Q: The target is a D-aspartate oxidase-like protein from Notothenioidei.

Target sequence: VPVEQQRRWFKSSFDHLRLIAQSEDAPEAGIMLSSGWQIFRDVPEDKTPYWSDLVLGFRIMTEREMVRFPEHRFGQAFTTIKCECSRYLPWLEKR

Starting minibinder: GVRLDDDDNVIFEGDGGWSFMFLFSDEDDPDKLAVVVISEDPDDPDYVLVRVYDIEDGEVTLVLSTRVPANDDDLDAAIGEAEELAEYLVRQ

Backbone model:
């Protein structure tokens, strides 16, 4: 899949939430930043995926962090979006 | 797949391609979490996998797994449906 096409669909669904998360409205809207982790049994060919610049806080997990996953060789950590639905849905209706 | 570590952090076990996840929660029911994972189909670059995991009381269940043609309209629709399901799961 061409990288440019992948970037467009990420932007149509993700950028809206990311912009709210970085705004003054975030607490009331229930949109917050949260940690995400991926672990791999084999080191991927693309250690820095194309989406790494679309998310916040992307990094490769350290050897110390990987100790908890003895069957896996590689890990990535990043900041993603958490949607608190009890706040988000009412907030959307007021706009 | 998705699993939890000892601290209840959400971990995705990748298959060697790219992936991305969103988290959905409801503060009125802190034992519920839903995770939407969007990932590359490792066998076919013309497709994307969209999956929804339901997490309740530490138990992870895959509740939706869709293989979607990698174009803007089909992906937008599949991701929208996955997000609606995730919102339903945490609020039911």

A: Every structure and outcome here reflects a computed view of the interface, not a laboratory measurement.

Q: I only have budget for variants that improve binding. Does the first round, L23H with E27T, qualify?

A: It doesn't; predicted binding goes down. The binder's Leu23 pairs its backbone with target Ile81 and Cys83, and its Glu27 forms a salt bridge with target Arg87. The variant cannot be placed reliably, and neither substitution can be blamed alone. The starting design remains the parent, the best design so far.

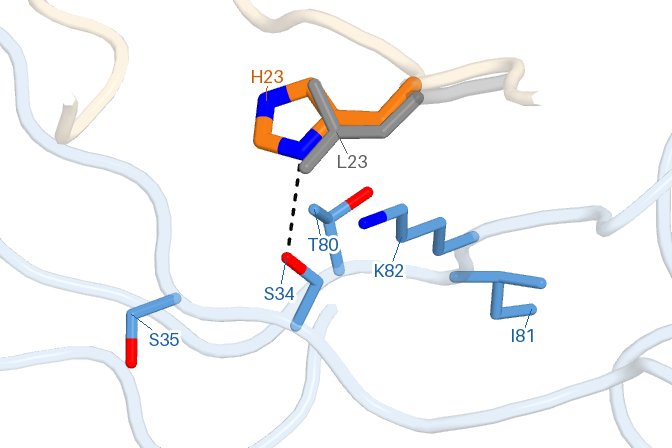
L23H near target Thr80, Ile81 and Lys82, with the old side chain gray, the new one orange and target residues blue. Here and below, any dashes link polar atoms that lie close in one sampled model; the text counts only contacts that most of the models share.

Q: How does S25A compare with the parent?

A: Its predicted affinity matches closely, so the parent stays. Alanine loses serine's hydrogen bond to target Glu84 but keeps the backbone bonds to Cys83 and Cys85, suggesting the hydroxyl is dispensable.

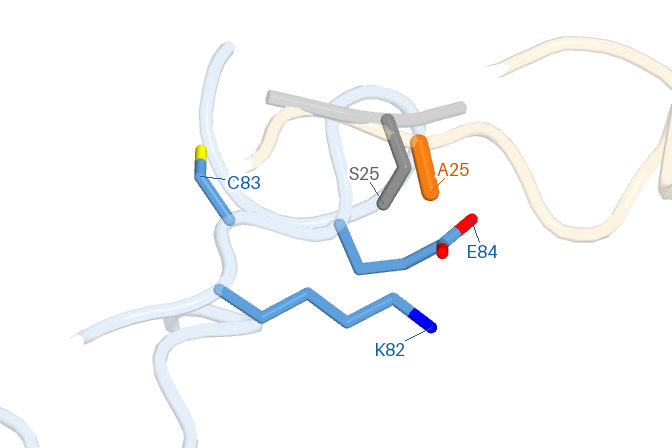
S25A beside target Lys82, Cys83 and Glu84.

Q: Does F12L bind better or worse?

A: Better in the prediction, and it becomes the parent. Like phenylalanine, leucine rests against target Gln38 and shares backbone hydrogen bonds with Trp37 and Ile39. Elsewhere, target Trp9 trades contacts with binder Trp18 and Ile38 for Ala70 and Asp72. The local contacts don't explain the gain.

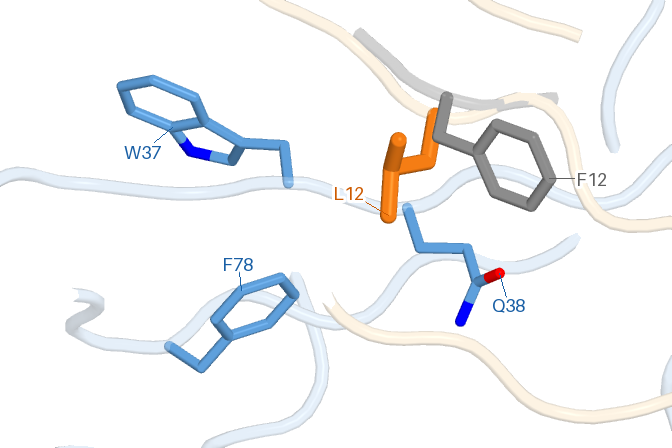
F12L beside target Trp37, Gln38 and Phe78.

Q: Would I regret ordering L12R, E13Q and A70K together?

A: Probably; modelled binding gets far worse. In the parent, Leu12, Glu13 and Ala70 touch target Gln38, Ile39 and the Val1/Trp9 pair, respectively. Long, positive side chains may suit these largely nonpolar surroundings poorly, but there is no dependable variant structure to confirm that.

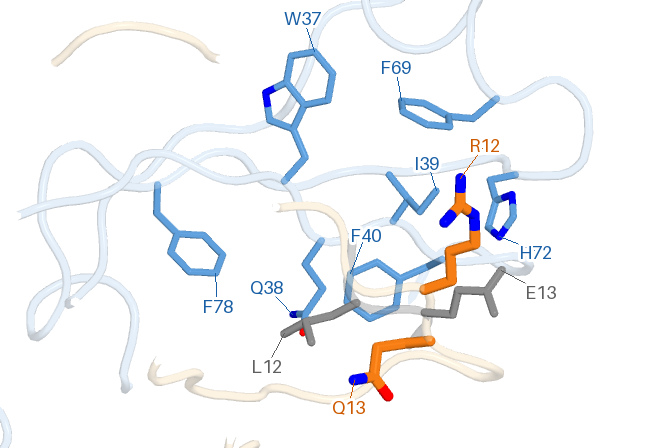
E13Q and L12R near target Trp37, Gln38 and Ile39.

Q: Does N9Q with D15N and N71M earn a place in my budget?

A: No; expected binding is flat. Binder residue 9 exchanges contact with target Trp37 for a hydrogen bond to the Ser35 backbone. The binder's residue 15 still only grazes target Phe40, while its Met71 settles against target Val1 and Gln5. Lost contacts with target Trp9 may offset any gain.

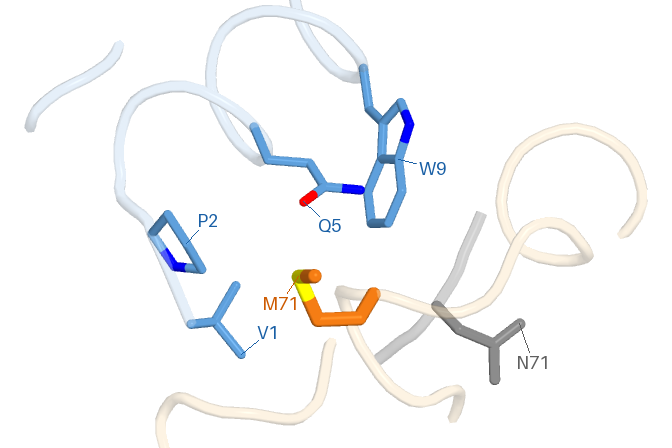
N71M near target Val1, Gln5 and Trp9.

Q: How does R3A measure up?

A: It is predicted to match the parent closely. Binder Arg3 only brushes target Phe69 and His72, and alanine makes no lasting contact, so there seems little to lose.

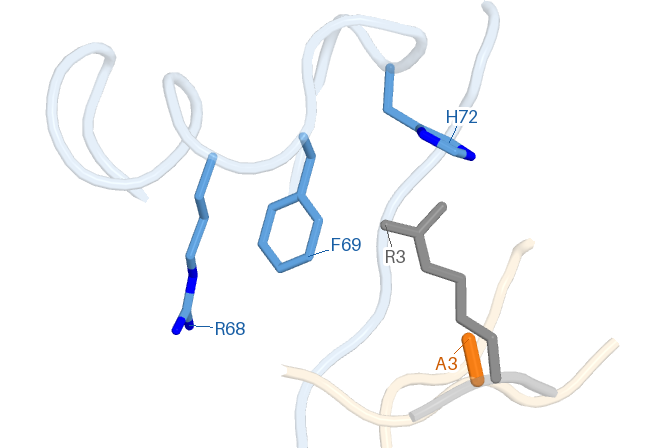
R3A near target Arg68, Phe69 and His72.

Q: I'm deciding whether to order L12Y with F22L. Better or worse?

A: Neither; computed binding is about the same. Binder Tyr12 keeps leucine's contacts, while residue 22 shifts from target Ser13 and Phe14 to Ile81. Binder Val10 adds backbone bonds to target Ser35 and Trp37, but other packing is lost.

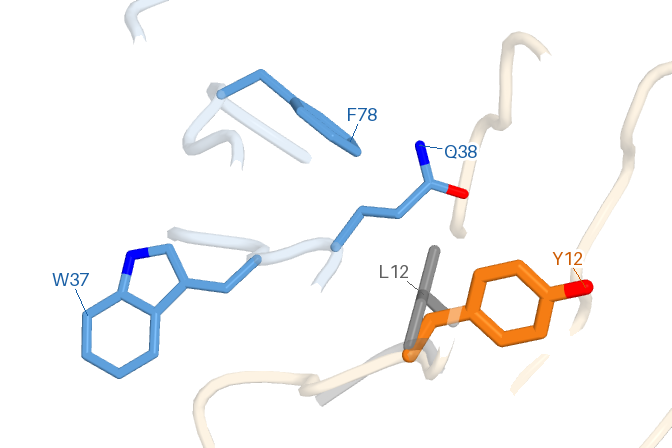
L12Y beside target Trp37, Gln38 and Phe78.

Q: Is D28E something I'd regret?

A: Not really; predicted binding is unchanged. This loop aspartate hardly reaches target Ser86, and the longer glutamate finds no consistent partner.

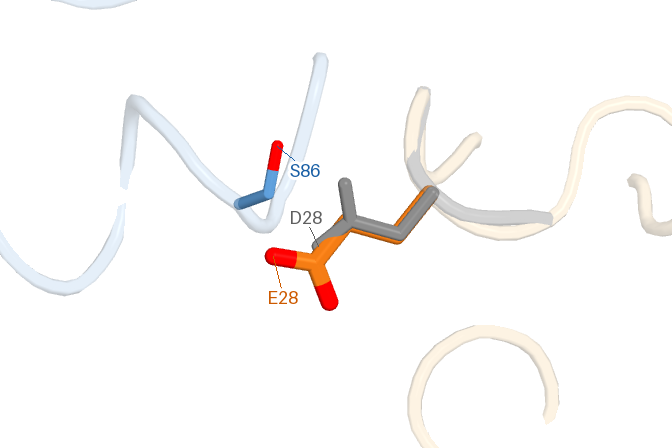
D28E near target Ser86.

Q: Does the combination of E13M, F20K, L33S and I79L qualify as an improvement?

A: It doesn't; predicted binding falls sharply, with no trustworthy bound arrangement. The parent's Glu13 and Phe20 lie against target Ile39 and Phe10, while its Leu33 and Ile79 scarcely meet the target. Putting lysine's charge against an aromatic patch is a plausible cause, though this round doesn't isolate it.

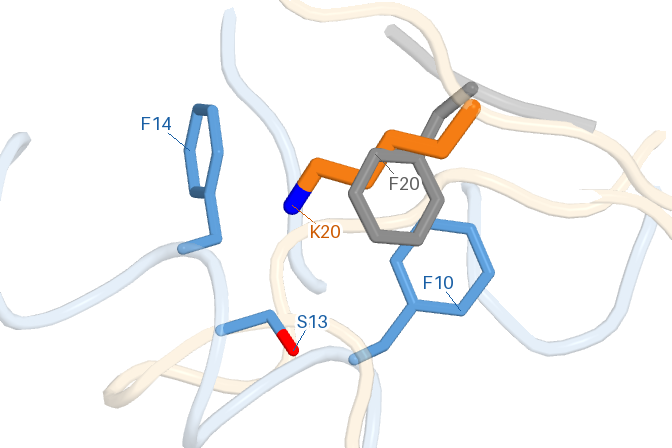
F20K, laid onto the parent's pose, near target Phe10, Ser13 and Phe14.

Q: How do I11V, W18Y, S25A and E27D together compare with the parent?

A: They come out about level in the prediction. Binder Val11 retains isoleucine's contacts with target Trp37, Ile39 and Phe69. Binder residue 18 moves from target Phe10, Tyr50 and Trp51 to Phe40, Pro44, Pro49 and Gln76, and hydrogen-bonds to the Asp46 backbone. The binder's Ala25 and Asp27 lose hydrogen bonds to target Glu84 and Ser86, respectively, but the Arg87 salt bridge survives.

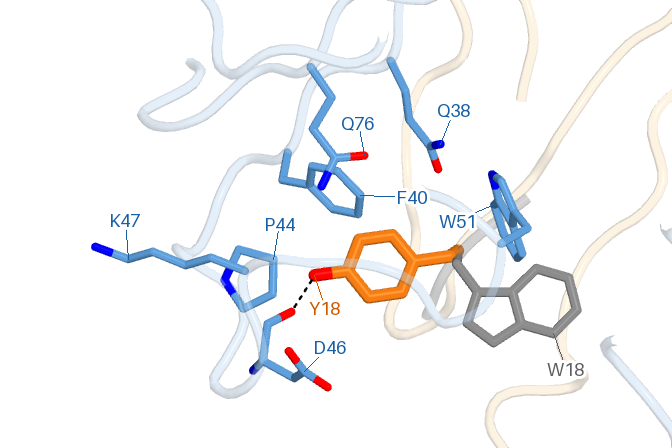
W18Y among target Phe40, Pro44, Asp46, Trp51 and Gln76.

Q: Is D6H with N9D better or worse?

A: Neither, as modelled. Binder residue 6 has no stable target contact in either form. Binder Asp9 stays against target Trp37 and adds a salt bridge to Arg68, perhaps balanced by binder Asp72 losing its hydrogen bond to target Trp9.

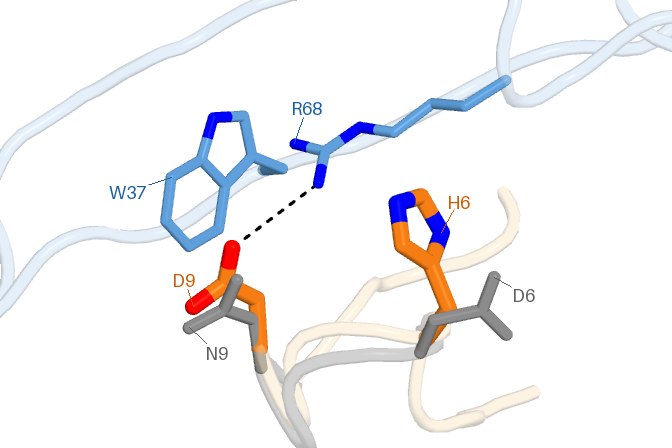
N9D and D6H with target Trp37 and Arg68.

Q: Would I regret S19A with E27D and V90I?

A: Not really; expected binding is unchanged, so the parent still carries only F12L. Binder Ala19 loses serine's hydrogen bond to target Gln38. Binder Asp27 again gives up target Ser86 but holds Arg87, and binder Ile90 touches target Cys85 as valine does.

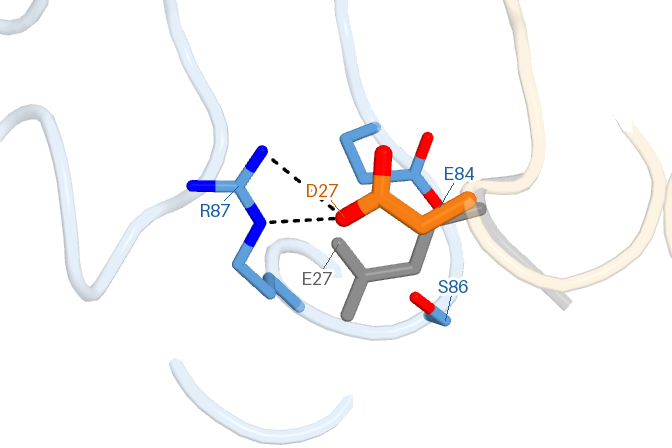
E27D beside target Glu84, Ser86 and Arg87.

Q: Does W18F with F22V and L23I merit my budget?

A: It does; predicted binding goes up, and all three carry forward. Binder Phe18 keeps target Phe10, Tyr50 and Trp51, and binder Ile23 keeps its backbone pairing and contact with target Lys82. Binder Val22 holds target Phe14 and swaps Ser13 for Ile81. Valine and isoleucine favor strands and might steady this one, but no single substitution can take the credit.

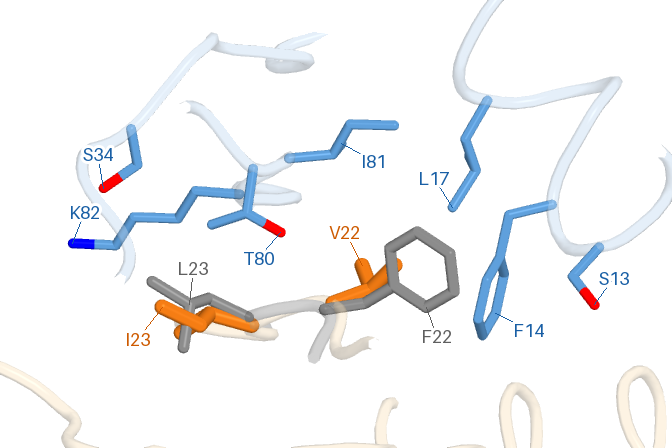
L23I and F22V near target Phe14, Ile81 and Lys82.

Q: How does a variant with V10I, G14S, S19G and E87M compare with this new parent?

A: It outperforms it in predicted affinity, and all four are kept. Where binder Glu87 meets only target Cys85, methionine also reaches Tyr88 and Leu89, a nonpolar patch that probably suits it. Binder Ser14 adds contact with target Phe40, and binder Gly19 turns a faint contact with target Gln38 into a backbone hydrogen bond. Binder residue 10 remains peripheral. Their separate contributions are unresolved.

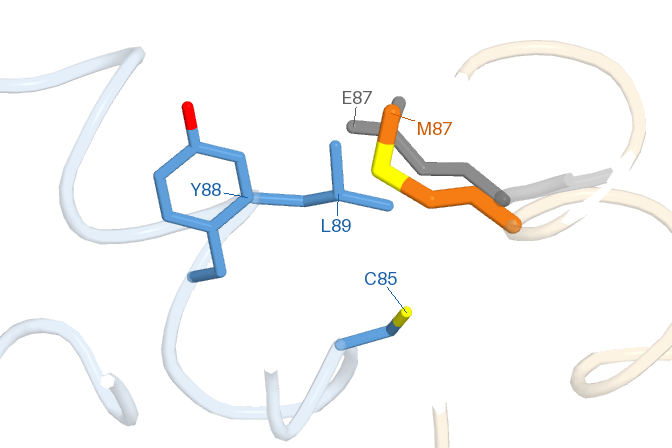
E87M beside target Cys85, Tyr88 and Leu89.

Q: Does S25N bind better or worse?

A: About the same, by prediction, so it isn't kept. Asparagine preserves serine's hydrogen bonds and also leans on target Lys82 and Glu84. As with alanine, backbone pairing seems to matter more than the side chain.

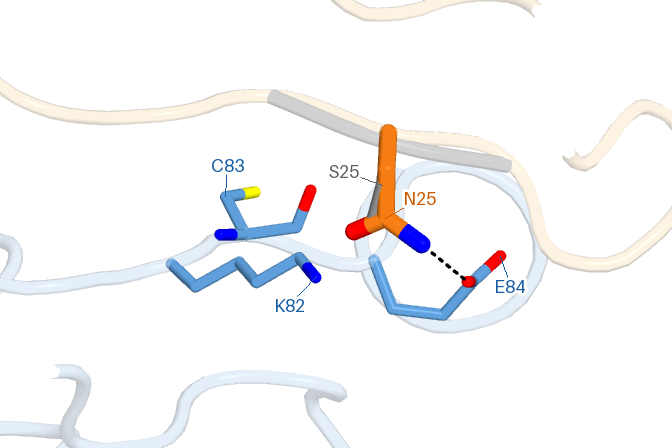
S25N beside target Lys82, Cys83 and Glu84.

Q: Would I regret ordering M21F with D76L?

A: No, the pair improves modelled binding and joins the parent. Binder Phe21 keeps methionine's contact with target Gly36 and backbone bond to Thr80, and adds packing against Phe78 and Thr80. Binder residue 76 only skims the target before and after. The ring's broader contact may explain the gain, though neither substitution appears alone.

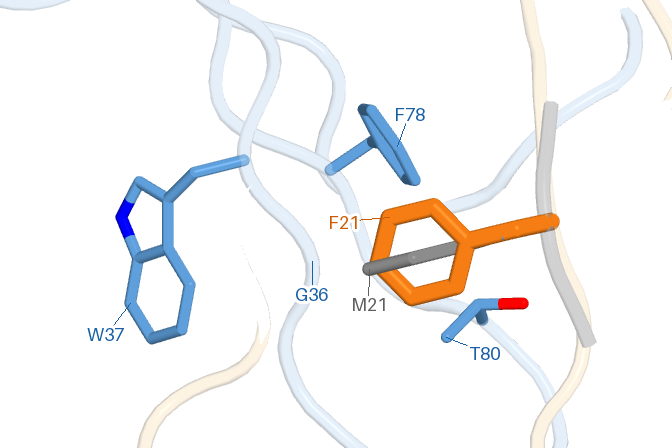
M21F beside target Gly36, Phe78 and Thr80.

Q: Which design is best overall?

A: That latest parent, predicted to bind far better than the start, with a confidently modelled interface. It carries V10I, F12L, G14S, W18F, S19G, M21F, F22V, L23I, D76L and E87M.

Final sequence: GVRLDDDDNIILESDGGFGFFVIFSDEDDPDKLAVVVISEDPDDPDYVLVRVYDIEDGEVTLVLSTRVPANDDDLLAAIGEAEELAMYLVRQ

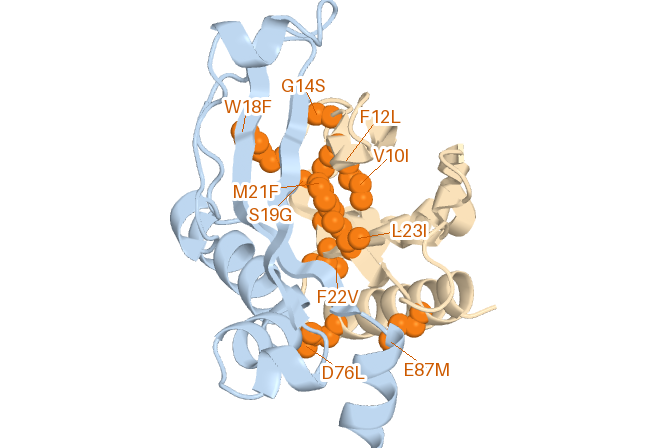
The final complex, with the target pale blue, the binder pale orange and side chains that differ from the start as orange spheres.

Q: What does this target want from a binder?

A: The predictions favor backbone pairing surrounded by nonpolar side chains. Binder residues 12 and 14 pair with the target's Trp37 to Ile39 stretch, and binder residues 23 and 25 with its Ile81 to Cys85 stretch. Leucine is preferred over phenylalanine at binder position 12, though tyrosine holds level alongside F22L.

The favored binder places Phe18 against target Phe40 and Trp51, Phe20 among target Phe10, Phe14 and Phe78, and Phe21 against target Gly36 and Phe78. It has branched nonpolar residues at 11, 22 and 23, methionine at 87 facing target Tyr88 and Leu89, and an acid at 27 for target Arg87. Several of these are supported only in combination.

The predictions argue against the combinations that put positive charge at binder positions 12, 20 or 70, or histidine at 23 while removing the acid at 27. The substitutions at 3, 6, 9, 25 and 28 offer little predicted benefit, even when they add a contact.